A nanobody against a bacterial Pleckstrin homology domain protein

Our target is a Pleckstrin homology domain-containing protein from Flavobacterium, or possibly one domain of it. Here is its sequence: MFAVFIAIVTMFYFSLQDNQIEINDNIVKIKGNYGINLKTSEIKSIELVNELPKISIKTNGFALQTIKKGKFKTKNGENVKLFINSIKQPIIYITTNNNEKIYYSSKEKSNEEIFDQLKNEMKK

The site combines a stretch of strand with a lysine-bearing helix, and we approach it with this 116-residue nanobody: EVKLVESGGGLVQPGGSLRLSCAASGSNIRFKTMGWYRQTPGKQRDLVADITSSGGTKYGDSVKGRFTISRDNTKNTVYLQMNSLKPEDTAVYYCYGDTGNTRLYWGQGTQVTVSS

Numbering runs sequentially along each chain, with no antibody scheme. Every structure and every effect on binding I describe is computed rather than measured.

In the starting model, the binder's T102 and L104 in CDR3, and framework W106 just beyond, make backbone hydrogen bonds with the target's L48, I46 and K44, respectively. The binder's R103 and Y105 meet target E47 on that strand, while its D98 and L104 reach the helix carrying target K119, M122 and K123. All substitutions are in the binder.

We begin with D98S, under which predicted affinity goes down sharply. The aspartate forms salt bridges with target K119 and K123. Serine is shorter and uncharged, so it probably cannot hold those lysines, and the mutant has no reliable placement on the target.

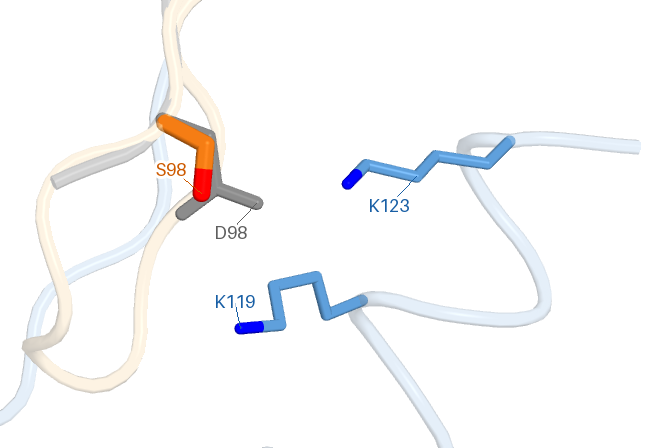
D98S overlaid on the earlier pose near target K119 and K123, with the old side chain gray, the new one orange and target residues blue. Only one of the repeated predictions is pictured each time, with dashes for its possible hydrogen bonds; the text counts only contacts that most of the models share.

Modelled affinity after L104I stands below that of the starting design. Leucine nestles against target I46, K119, M122 and K123, spanning strand and helix. Isoleucine branches closer to the backbone and may fit that space poorly, though this complex is too uncertain to tell.

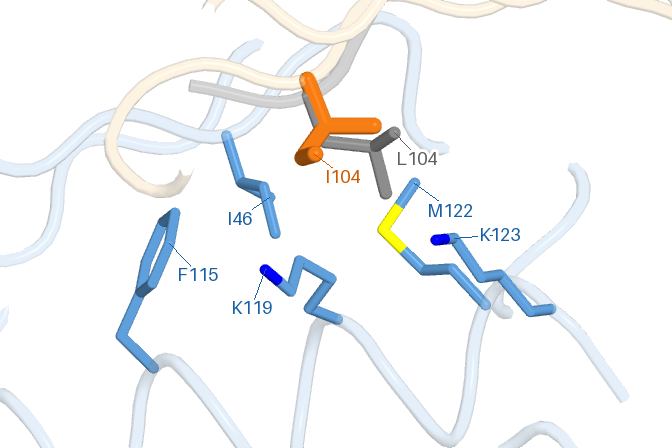
L104I with target I46, F115, K119, M122 and K123.

For L104E, we'd expect much weaker binding than at the start. No dependable binding mode emerges. A carboxylate might seem attractive near lysines, but their stems are hydrocarbon, and together with target I46 and M122 they probably make an unwelcoming place to bury a charge.

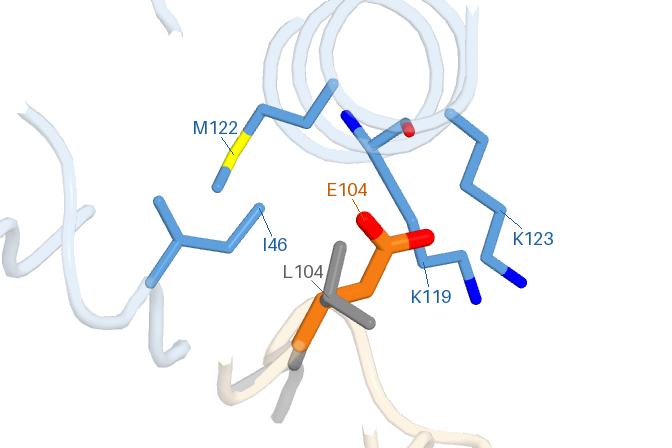
L104E superimposed on the earlier pose, with target I46, K119, M122 and K123.

My prediction for F31I, in CDR1, is that it weakens binding. The phenylalanine has no consistent contact with the target, and the mutant's placement is uncertain, so contacts don't explain this result.

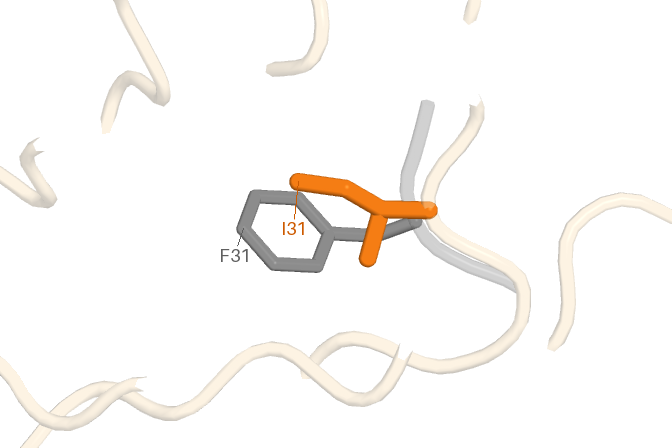
F31I, with no target residue near enough to draw.

D98E comes out as affinity-reducing in the calculations. Glutamate keeps the charge that pairs with target K119 and K123, yet the binder no longer settles into a clear position. I infer that the reach of the acid matters as well.

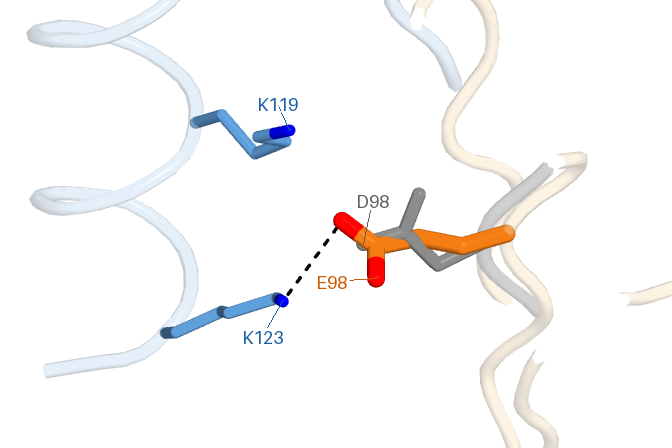
D98E beside target K119 and K123.

Under R103K, computed affinity goes up. Arginine lies against target E47 and forms a salt bridge with it, whereas lysine keeps only the packing. The bridge from binder E1 to target K44 also disappears. Those losses don't explain a gain, although a less bulky side chain may sit more easily here. We carry R103K forward as the best design so far.

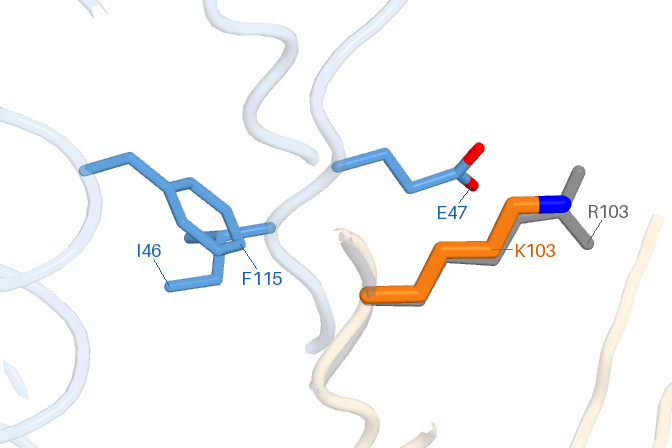
R103K with target I46, E47 and F115.

Predicted affinity after N101L stands about level with that of the R103K design. Both asparagine and leucine only graze target L48, F115 and K119, so the added hydrophobic surface apparently finds little to cover. We keep N101.

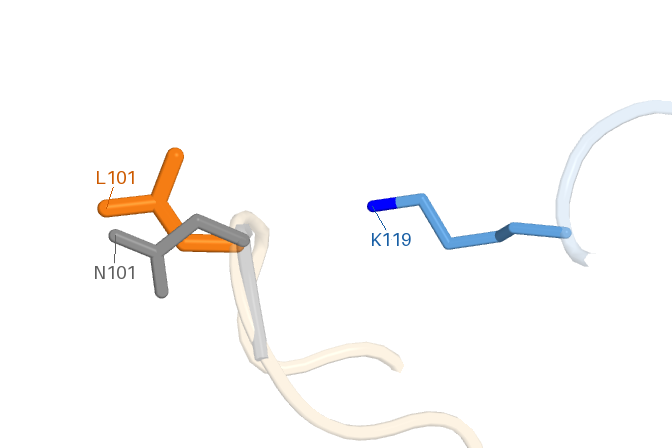
N101L near target K119.

For L104I, now on the R103K background, we'd expect far weaker binding. Isoleucine retains the backbone hydrogen bond and packing with target I46, but loses leucine's hold on K119, M122 and K123. Binder Y105 also stops packing against target E47, although binder E1 regains its salt bridge. This suggests that position 104 has to reach across to the helix.

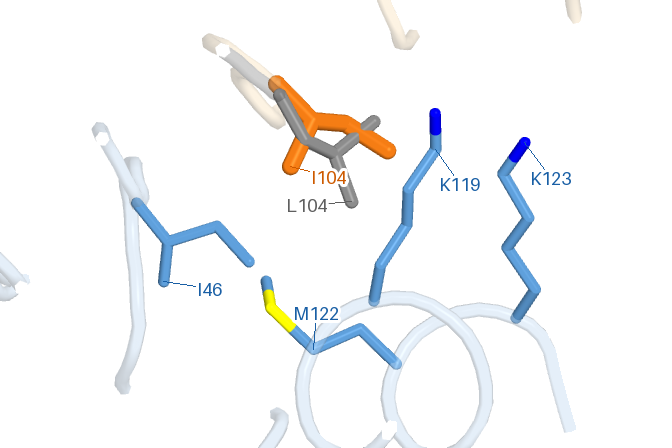
L104I with target I46, K119, M122 and K123.

I expect N101D to leave binding essentially unchanged. Aspartate only brushes target F115 and K119, forming no salt bridge, and the backbone hydrogen bond from binder G100 to K119 is lost. A nearby opposite charge does not guarantee a pairing, and we stay with asparagine.

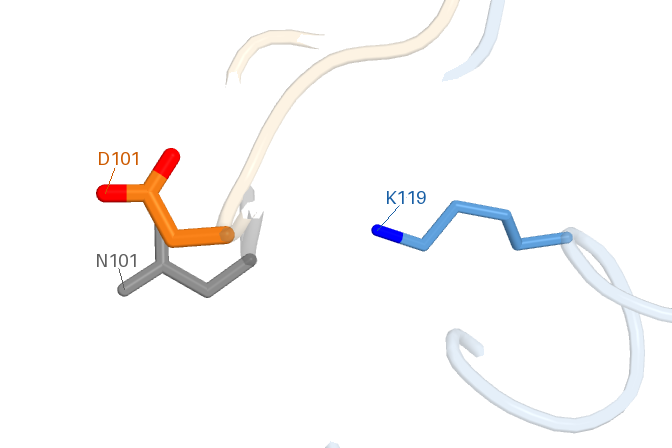
N101D near target K119.

D98Y is predicted to be strongly affinity-reducing. A large neutral ring replaces the partner of target K119 and K123, and the binder cannot be placed with confidence. Lost charge is a likely cause, perhaps compounded by crowding.

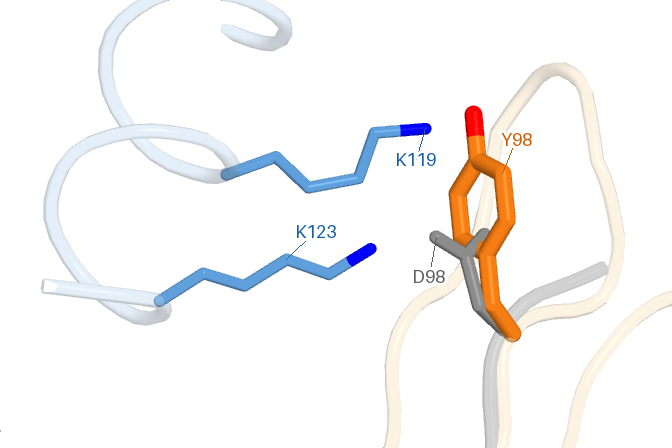
D98Y overlaid on the earlier pose, beside target K119 and K123.

Under L104S, modelled affinity falls steeply, and the complex is poorly defined. Small, polar serine presumably cannot fill the space leucine occupies between target I46 and the helix, even though its backbone could in principle make the same hydrogen bond.

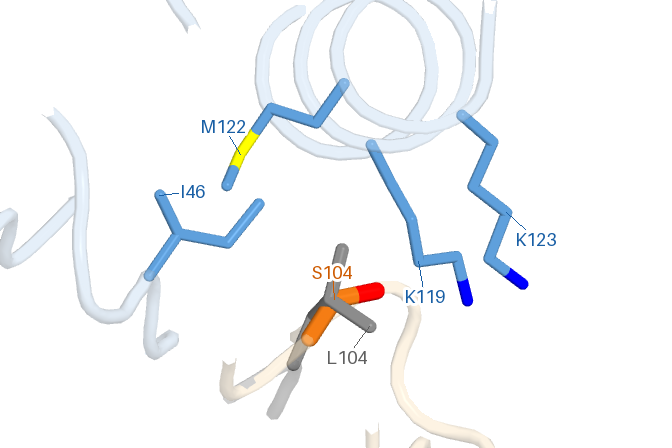
L104S set on the earlier pose, with target I46, K119, M122 and K123.

Computed affinity after G100A/Y105E is roughly level with that of the best design so far. Alanine preserves the backbone hydrogen bond to target K119. Glutamate trades tyrosine's packing on target S45 and E47, and its hydrogen bond to E47, for a hydrogen bond to S45. Meanwhile, binder K103 gains a hydrogen bond to S45 and a salt bridge to E47, binder E1 pairs with target K44 again, and binder Y37 and T102 lose some packing. Gains and losses may cancel, and neither substitution is kept.

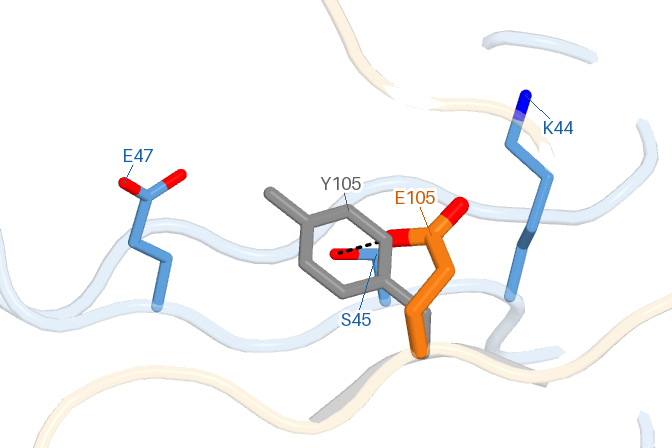
Y105E with target K44, S45 and E47.

For D98W/N101Y, we'd expect binding far weaker than the R103K design's. There is no trustworthy arrangement to inspect. Given the earlier mutants, I suspect the loss of aspartate's bridges to target K119 and K123, but this pair does not separate the two effects.

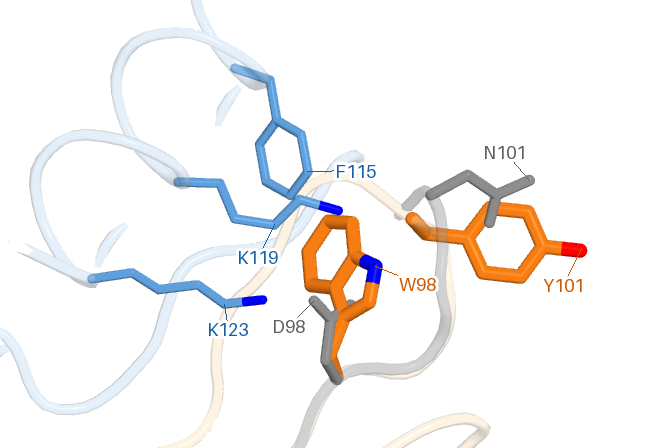
D98W/N101Y superimposed on the earlier pose, with target F115, K119 and K123.

My prediction is that D98I/Y105F greatly weakens binding. It removes both the acid facing target K119 and K123 and the tyrosine hydroxyl near target E47, leaving the binding mode unresolved. That fits a need for aspartate at 98, though again two things change together.

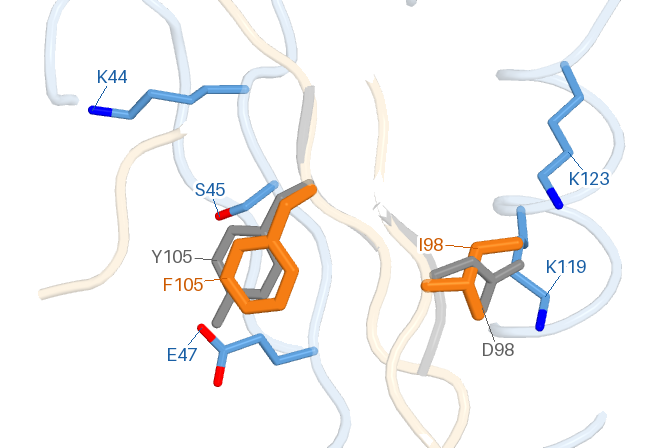
D98I/Y105F overlaid on the earlier pose, with target K44, S45, E47, K119 and K123.

K103G registers as affinity-enhancing in the predictions. Lysine rests against target E47, while glycine only skims I46, E47 and F115, and binder T102 loses its packing on target L48. The contacts offer no explanation for the gain. Perhaps removing the side chain lets the backbone lie more comfortably along the target strand. G103 is now part of the best design so far.

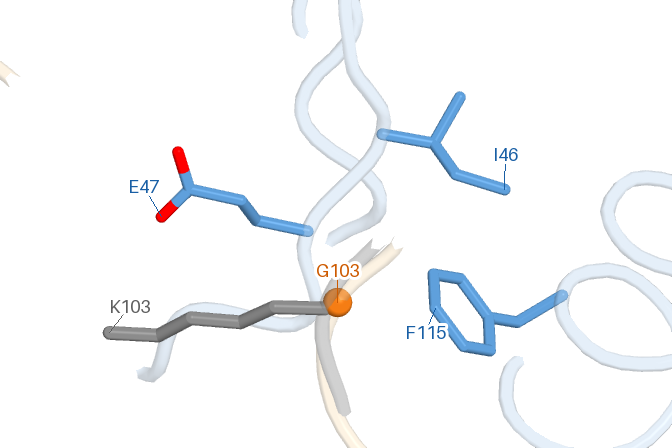
K103G with target I46, E47 and F115.

Under G103V, expected affinity drops a long way. Valine restores packing on target E47, and binder Y105 picks up target K44, but Y105 loses its hydrogen bond to E47. Binder D98 and L104 also lose packing on target K119 and K123, respectively. A branched side chain here seems to disturb its neighbours, so glycine stays.

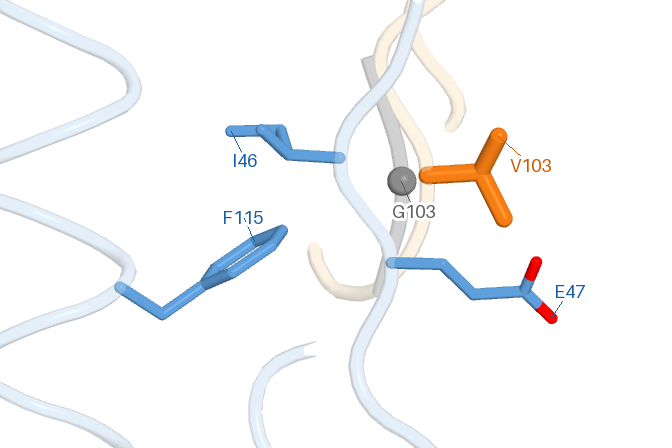
G103V with target I46, E47 and F115.

Predicted affinity after N101K/L104F stands above that of the best design so far. Lysine remains peripheral, just brushing target L48 and F115. Phenylalanine keeps leucine's backbone hydrogen bond to target I46 and its packing against I46, K119, M122 and K123, while binder Y37 loses its hydrogen bond to the K123 backbone. The larger ring may fill the space more completely, but neither substitution is tested alone. We carry both forward.

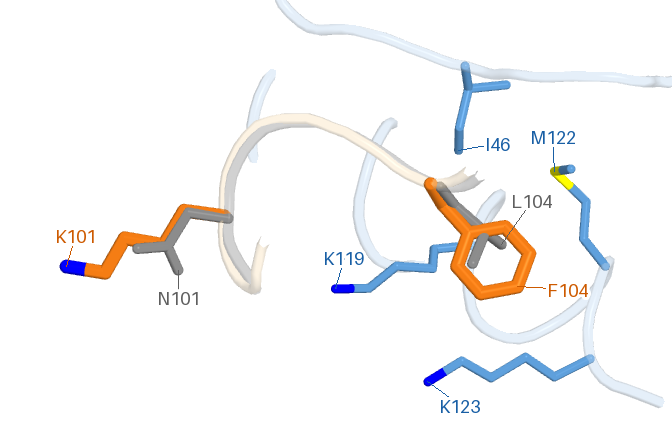
N101K/L104F with target I46, K119, M122 and K123.

For Y105F, we'd expect binding on par with that of the best design so far. The ring still lies against target S45 and E47, and the hydrogen bond to E47 disappears, suggesting that the hydroxyl adds little. Tyrosine stays.

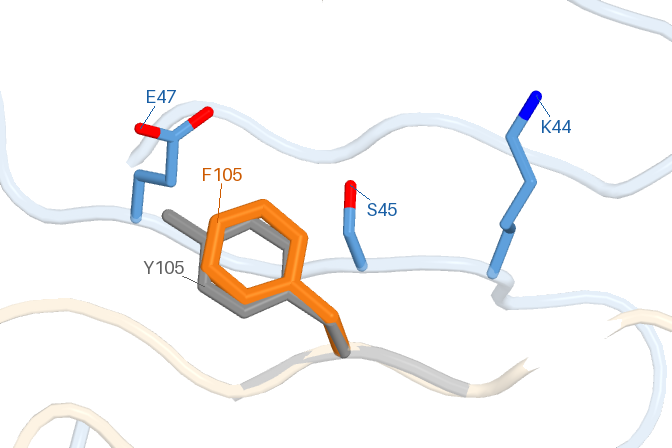
Y105F with target K44, S45 and E47.

The best design overall carries N101K/R103G/L104F relative to the start. It is predicted to bind far better, with a confidently modelled interface, and this is its sequence: EVKLVESGGGLVQPGGSLRLSCAASGSNIRFKTMGWYRQTPGKQRDLVADITSSGGTKYGDSVKGRFTISRDNTKNTVYLQMNSLKPEDTAVYYCYGDTGKTGFYWGQGTQVTVSS

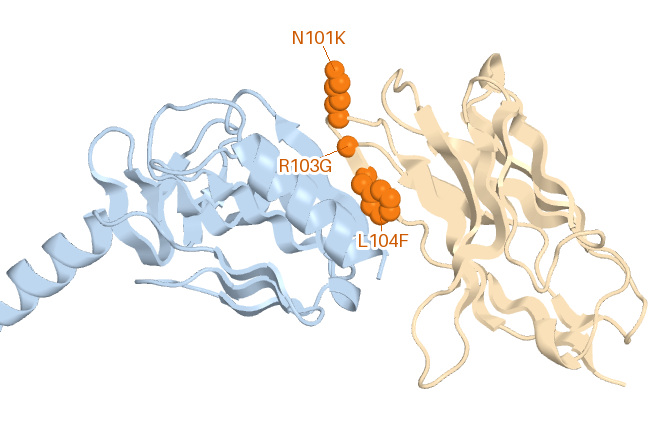
The whole final complex, with the target pale blue, the binder pale orange and the side chains changed by N101K/R103G/L104F as orange spheres.

So what does this target want from a binder? The predictions favor a backbone that pairs with target L48, I46 and K44 through binder positions 102, 104 and 106, together with side chains that hold the helix. At binder 98 they favor aspartate, bridging target K119 and K123, with even glutamate falling short. At 104 they favor a hydrophobic side chain that reaches from target I46 to M122 and the lysine stems: leucine or, as tested alongside K101, phenylalanine.

Between those anchors, binder 103 does best as glycine among the residues tried, while 101 appears tolerant. At 105, tyrosine and phenylalanine serve about equally against target S45 and E47. The predictions argue against replacing the binder's D98, against isoleucine, serine or glutamate at 104, against valine at 103 and, for reasons the contacts don't reveal, against isoleucine at 31.